Researcher: The target is a bacterial L,D-transpeptidase: MKYAAMALMAGMTAIGLTGPATAAQQELNGVKYNFSSQPWKLDDKFLPKTVSYTSDERPGTIIVYTRKKHLYLILGNDKAKRYGIGVGRWGFKWSGTEKITRKAKWPDWIPPPEMRQREPDLPARMKGGPDNPLGARALYLGNTLYRIHGTSQPWTIGTAVSSGCIRLRNEDVEDLYTRVKIGSKVIVK

The starting minibinder is: DEEEAQELIEQLAKAFAEGNKEAQDRTIEKFRKFAKKTKDSQLKQVAQLMVRFYGKPGFGYPFYT

Modeller: All structures and outcomes here are computed predictions, not binding measurements.

Researcher: Round one gives the binder alanine in place of Val46, isoleucine in place of both Met50 and Phe53, and tyrosine in place of Phe59. What happens?

Modeller: On helix 3, Val46 and Met50 rest against target Trp155, which Phe53 grazes; Phe59, on helix 4, brushes target Gln153. Predicted binding is greatly reduced, and no reliable pose emerges. Poorer packing around that tryptophan may contribute. The starting design remains the template.

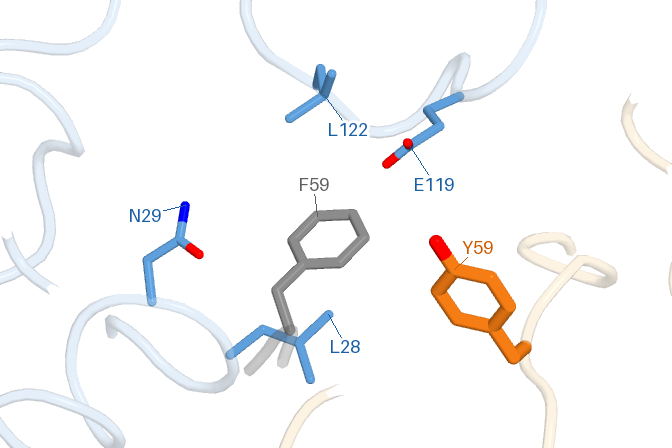
Tyrosine (orange) in place of Phe59 (gray), overlaid on the template's pose, with target Leu28, Asn29, Glu119 and Leu122 (blue). Each close-up shows one of several predicted models, with close polar atoms joined by dashes; the text goes by what most predictions agree on, which may be fewer bonds.

Researcher: What about methionine in place of Phe63?

Modeller: This helix 4 ring lies against target Arg89 and Val161. The mutation is predicted to weaken binding sharply, leaving the binder's placement uncertain. A flexible chain probably cannot replace the ring's broad, rigid surface.

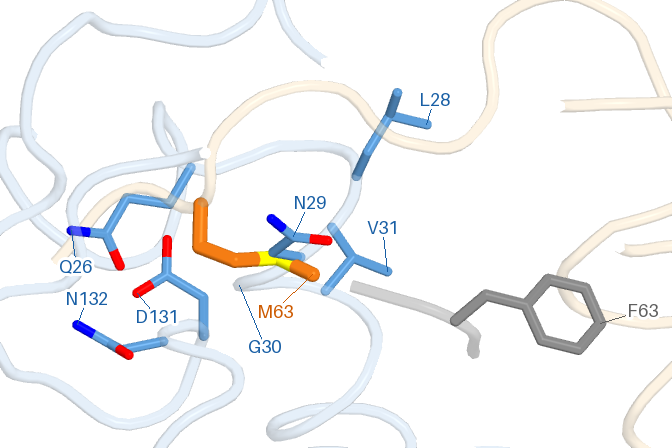
Methionine in place of Phe63, overlaid, with target Leu28, Asn29 and Asp131.

Researcher: And arginine in place of Glu2, threonine in place of Tyr61, and leucine in place of both Phe53 and Tyr64?

Modeller: Glu2, Phe53 and Tyr61 skim target Lys69, Trp155 and Gln153, respectively. Tyr64, in the binder's tail, nestles among target Trp109, Met115, Leu122 and Pro133 and hydrogen-bonds to target Glu119. The set is predicted to impair binding severely. No dependable pose remains; losing Tyr64's ring and hydroxyl is one possible cause.

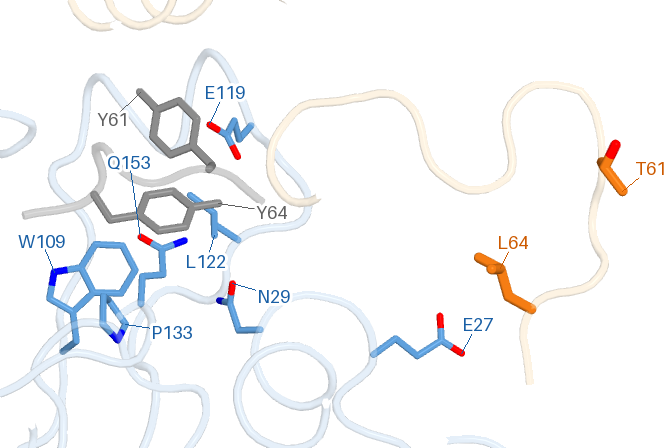
Leucine in place of Tyr64 and threonine in place of Tyr61, overlaid, with target Trp109, Glu119 and Gln153.

Researcher: Round four has serine in place of Glu10, lysine in place of Arg52, valine in place of Tyr61 and aspartate in place of Tyr64.

Modeller: Glu10, on helix 1, meets target Arg89 and Trp90, hydrogen-bonding to the latter's backbone. Arg52 leans on target Gln38, and the tyrosines sit as before. Predicted binding is much reduced, with no trustworthy pose. Aspartate may suit Tyr64's largely hydrophobic surroundings poorly, though its effect is not isolated.

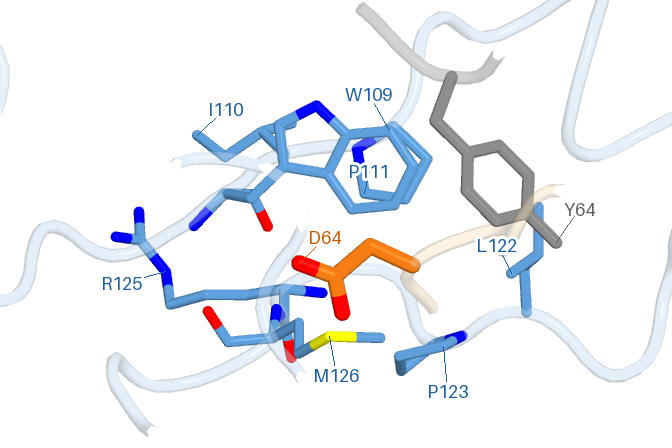
Aspartate in place of Tyr64, overlaid, with target Trp109, Leu122 and Met126.

Researcher: What does isoleucine in place of Gly58 do?

Modeller: Gly58 lies in the loop before helix 4, without lasting target contact. The mutation is predicted to weaken binding greatly, and the pose is unresolved. The turn may need a backbone shape that glycine adopts easily and branched isoleucine resists.

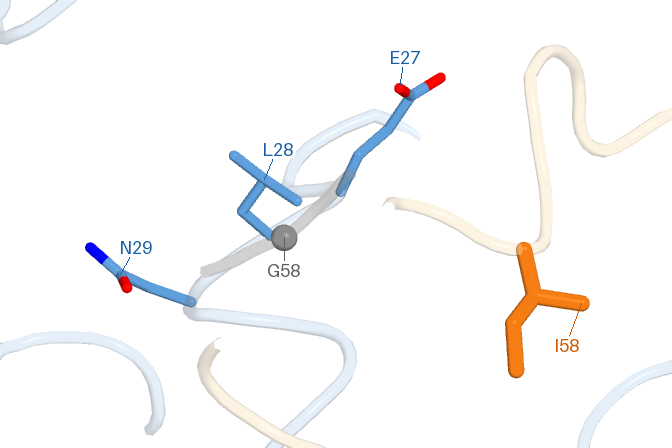
Isoleucine in place of Gly58, overlaid, with target Glu27, Leu28 and Asn29.

Researcher: And leucine in place of Glu10?

Modeller: That removes the carboxylate beside target Arg89 and Trp90. Predicted binding is reduced. The binder docks differently, and Leu10 finds no stable partner, perhaps because its side chain cannot hydrogen-bond at this partly polar site.

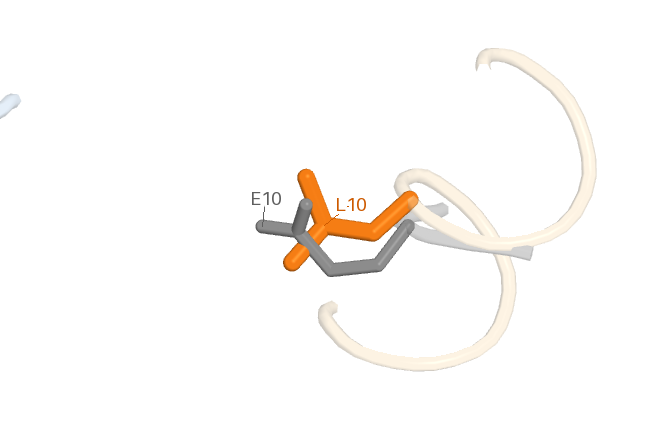
Leucine in place of Glu10, with the old binder laid onto the variant's pose.

Researcher: Next come tyrosine in place of both Gln6 and Phe59, isoleucine in place of Pro57, and glutamine in place of Phe63.

Modeller: Gln6 touches target Trp90 and Ala160, hydrogen-bonding to the alanine's backbone. Loop residue Pro57 has no regular partner, Phe59 grazes target Gln153, and Phe63 covers target Arg89 and Val161. These mutations are predicted to impair binding heavily, with no reliable placement. Losing Phe63's ring might suffice, judging from round two.

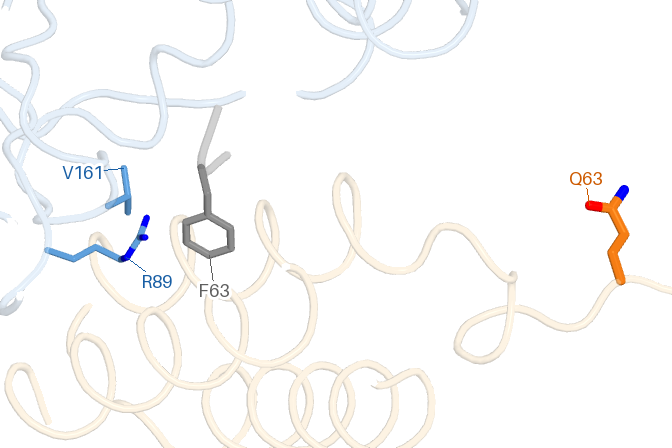
Glutamine in place of Phe63, overlaid, with target Arg89 and Val161.

Researcher: What about glycine in place of both Gln6 and Gln45, glutamate in place of Ala13, and alanine in place of Gly19?

Modeller: Gln6 bonds to target Ala160's backbone, and Gln45 to target Lys41's while touching target Trp40. Ala13 meets target Arg89; loop residue Gly19 has no persistent contact. Predicted binding is sharply reduced and the pose uncertain. The glycines cannot make those side-chain bonds and may also loosen their helices.

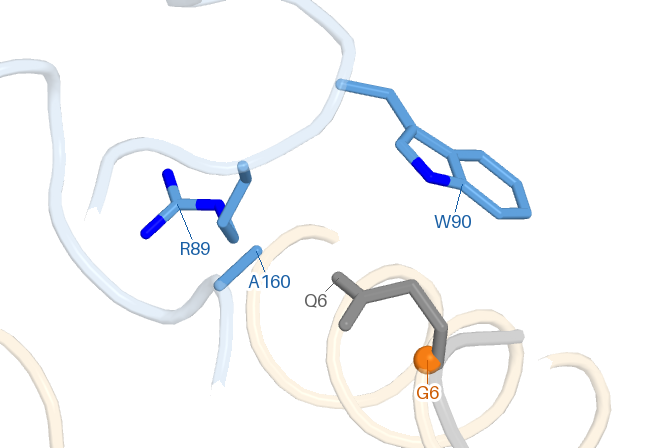
Glycine in place of Gln6, overlaid, with target Arg89, Trp90 and Ala160.

Researcher: And methionine in place of Leu49?

Modeller: Leu49, on helix 3, sits against target Trp40 and Trp155. This mutation is predicted to strengthen binding and enters the template. Met49 keeps both tryptophans and adds target Pro39, plausibly because an unbranched chain reaches farther. Elsewhere, binder Tyr61 gains target Met115, and a backbone hydrogen bond to target Ser163 passes from binder Thr65 to Phe63.

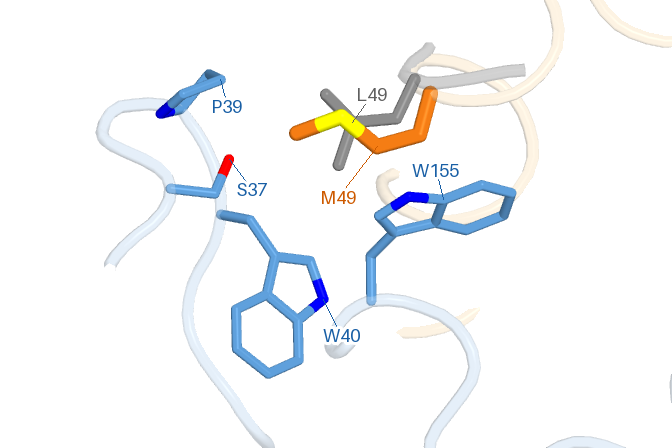
Methionine in place of Leu49, with target Pro39, Trp40 and Trp155.

Researcher: Round ten puts leucine in place of Glu10, valine in place of Ala13, tyrosine in place of Gln42 and tryptophan in place of Phe59.

Modeller: Glu10 and Ala13 adjoin target Arg89, Gln42 on helix 3 bonds to target Ile157's backbone, and Phe59 skims target Gln153. The combination is predicted to weaken binding markedly. No credible pose explains it, although Leu10 is already unfavorable alone in the earlier template.

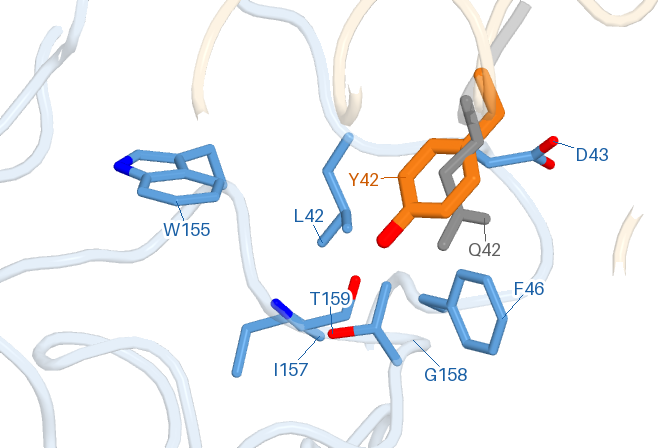
Tyrosine in place of Gln42, overlaid, with target Asp43, Phe46 and Ile157.

Researcher: How about histidine in place of Phe16, with isoleucine in place of Gln42, Gln45 and Phe59?

Modeller: Phe16's backbone bonds to target Arg118, the glutamines bond to the target backbone at Ile157 and Lys41, and Phe59 brushes target Gln153. Predicted binding is greatly reduced, without a settled pose. Isoleucine cannot replace the glutamines' hydrogen bonds, which may be part of the cost.

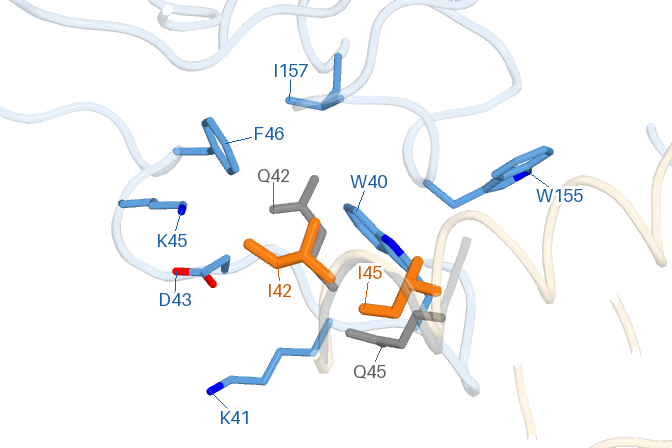
Isoleucine in place of Gln42 and Gln45, overlaid, with target Trp40, Lys41 and Ile157.

Researcher: And tyrosine in place of Phe53, lysine in place of Gly58, isoleucine in place of Pro62 and leucine in place of Phe63?

Modeller: Phe53 and Gly58 lack consistent contacts here. Pro62 touches target Gln153 and bonds through its backbone to target Arg167. Phe63 covers target Arg89 and Val161, its backbone bonding to target Arg89 and Ser163. The set is predicted to impair binding severely. Tyr53 reaches target Trp155 and Ile62 meets target Pro133 and Gln153, but Lys58 finds no partner, Leu63 makes only glancing contact, and those backbone bonds disappear. Earlier single mutations cast suspicion on positions 58 and 63.

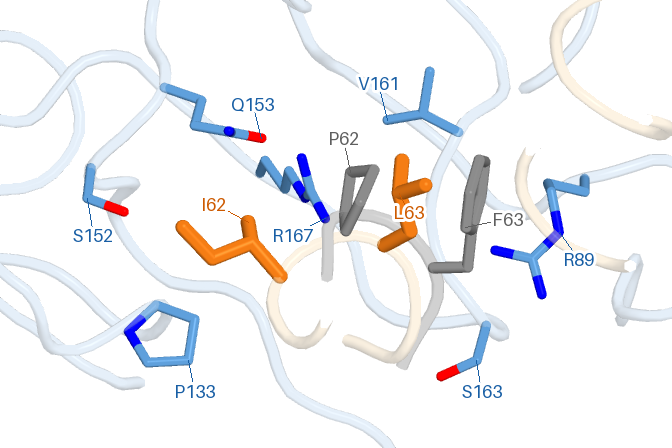
Leucine in place of Phe63 and isoleucine in place of Pro62, with target Arg89, Gln153, Val161 and Arg167.

Researcher: What does asparagine in place of Phe53 do?

Modeller: Phe53 has no lasting hold on the target. Predicted binding is greatly improved, and this becomes the template. Asn53 rests on target Trp155, while binder Met49, Phe59 and Pro62 gain contacts with target Gln38, Gln153 and Pro133, respectively. Binder Phe63 loses its packing against target Arg89 and its bond to target Ser163. A smaller, polar residue may let helices 3 and 4 settle better.

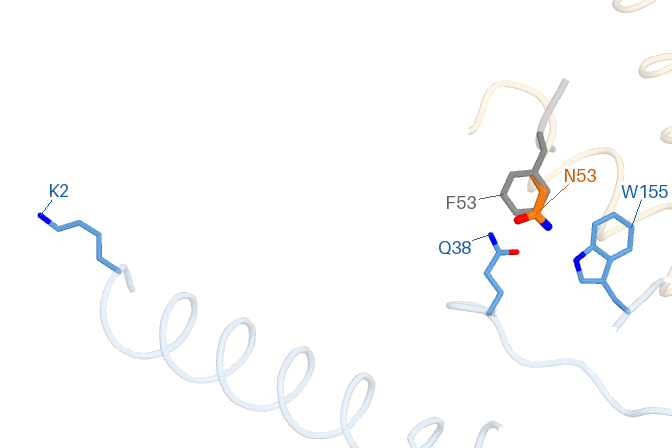
Asparagine in place of Phe53, with target Gln38 and Trp155.

Researcher: And glutamine in place of Pro57?

Modeller: This loop proline makes no sustained target contact. The mutation is predicted to weaken binding sharply. Gln57 makes none either, but the pose shifts, and binder Ala17, Met49 and Tyr64 lose target Arg118, Gln38 and Pro112, respectively. Proline's rigidity probably helps align the helices.

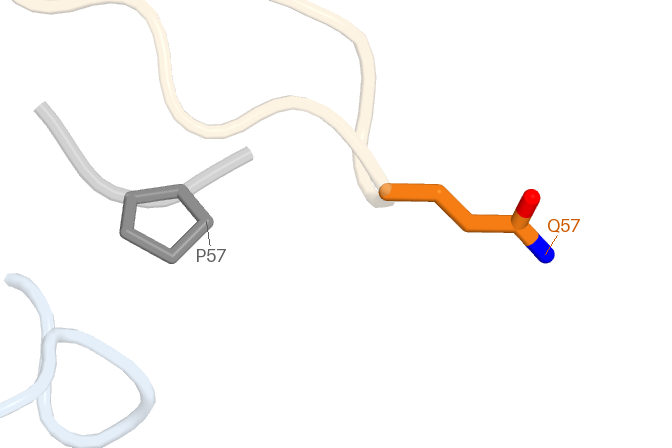
Glutamine in place of Pro57, with the old binder laid onto the variant's pose.

Researcher: Next are threonine in place of Glu10, histidine in place of both Gln42 and Gly60, and isoleucine in place of Pro62.

Modeller: Here Glu10 forms a salt bridge with target Arg89 and bonds to target Trp90, while Gln42 bonds to target Asp43's backbone. Gly60 has no steady partner; Pro62 meets target Pro133, Gln153 and Arg167. The set is predicted to improve binding, and all four join the template. Thr10 only grazes target Trp90, but His42 lies against target Phe46 and hydrogen-bonds to target Gly158 and Thr159. His60 touches target Met115 and bonds to target Glu119. Ile62 covers target Gln153, Trp155 and Thr156, keeping the backbone bond to target Arg167. These gains may outweigh the lost bridge, though no single mutation can be credited.

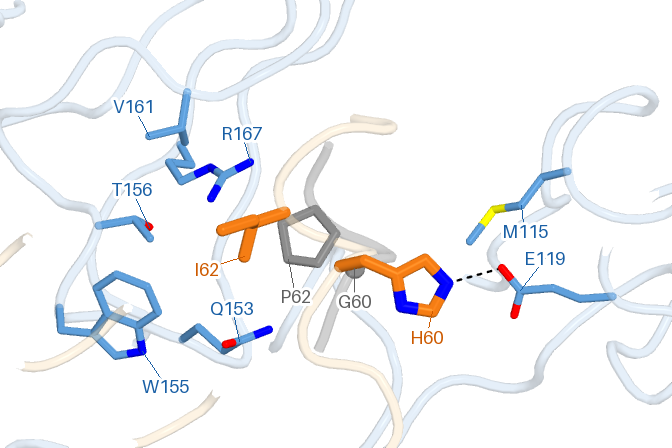
Isoleucine in place of Pro62 and histidine in place of Gly60, with target Met115, Glu119, Trp155 and Thr156.

Researcher: What about leucine in place of Ile9, asparagine in place of Gln45, and valine in place of both Ala13 and Ile62?

Modeller: Ile9 touches target Arg89 and Val161, Ala13 target Arg89, and Gln45 target Trp40 and Lys41; Ile62 sits as just described. Predicted binding is reduced. Leu9 and Val13 keep those partners, but Asn45 loses the packing and hydrogen bond, and Val62 loses target Trp155 and Thr156. Both shortened chains seem to lack reach.

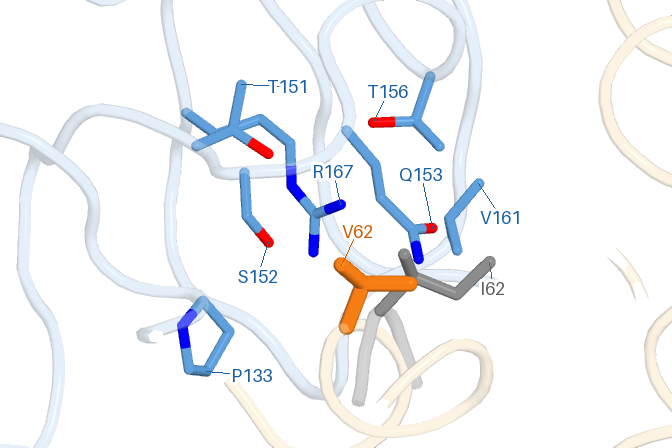
Valine in place of Ile62, with target Gln153, Thr156 and Arg167.

Researcher: And tryptophan in place of Met49, leucine in place of both Ile62 and Tyr64, and serine in place of Thr65?

Modeller: Met49 meets target Gln38, Trp40 and Trp155, sharing the last with Ile62. Tyr64 touches target Pro112 and Met115. Thr65 rests on target Pro133 and Leu134 and bonds to target Ser163, Gly164, Cys165 and Arg167. The combination is predicted to impair binding. Trp49 and Leu62 keep most partners, and Leu64 trades target Pro112 for Trp109. Ser65 retains only the bonds to target Ser163 and Arg167, suggesting that threonine's methyl helps seat the tail, though other mutations may contribute.

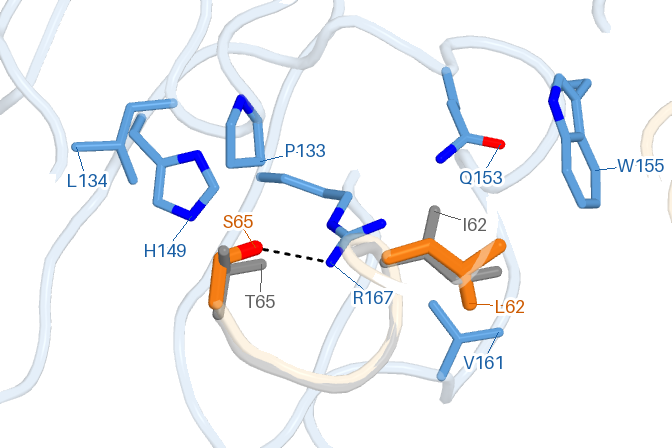
Serine in place of Thr65 and leucine in place of Ile62, with target Pro133, Leu134, Trp155 and Arg167.

Researcher: What does glutamine in place of His60 do?

Modeller: His60 lies against target Met115 and Glu119, bonding to the latter. Predicted binding is essentially unchanged, so the template stays. Gln60 keeps the hydrogen bond without the packing, which suggests that the ring is dispensable.

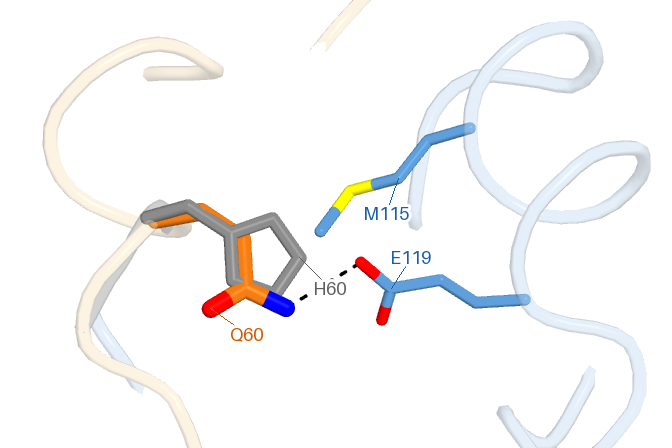
Glutamine in place of His60, with target Met115 and Glu119.

Researcher: Which design is best overall?

Modeller: The one from round fifteen, carrying Thr10, His42, Met49, Asn53, His60 and Ile62. Its predicted binding is greatly improved over the start, and its sequence is: DEEEAQELITQLAKAFAEGNKEAQDRTIEKFRKFAKKTKDSHLKQVAQMMVRNYGKPGFHYIFYT

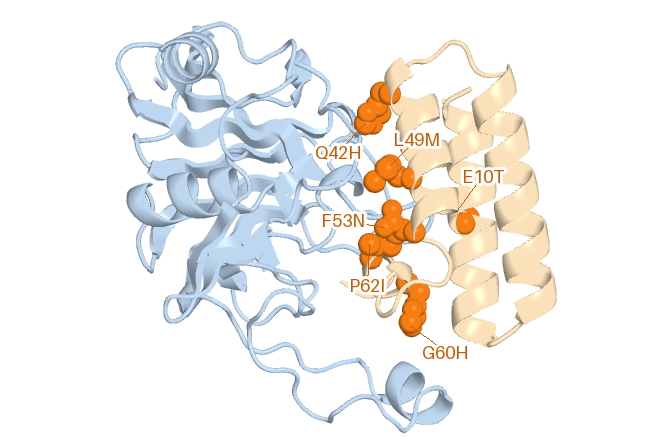
The final complex, with the target pale blue, the binder pale orange and side chains that differ from the start as orange spheres.

Researcher: What does this target want from a binder?

Modeller: The predictions favor hydrophobic packing around target Trp155 from binder Met49, Met50 and Ile62, beside a small, polar Asn53. Met49 and Asn53 have the clearest support, each being tested alone. Binder Tyr61 and Tyr64 cover the patch around target Met115, while Gln6, Ile9 and Ala13 line target Arg89 and Trp90.

Hydrogen-bonding side chains appear to suit other binder positions: histidine at 42, full-length glutamine at 45, histidine or glutamine at 60, and threonine at 65, though much of that evidence comes from combined mutations.

The predictions also favor keeping the binder's aromatic Phe63 and avoiding leucine at position 10 or shorter chains at 45 and 62. They argue for preserving Pro57 and Gly58 too, since that loop seems to position the residues that carry the interface.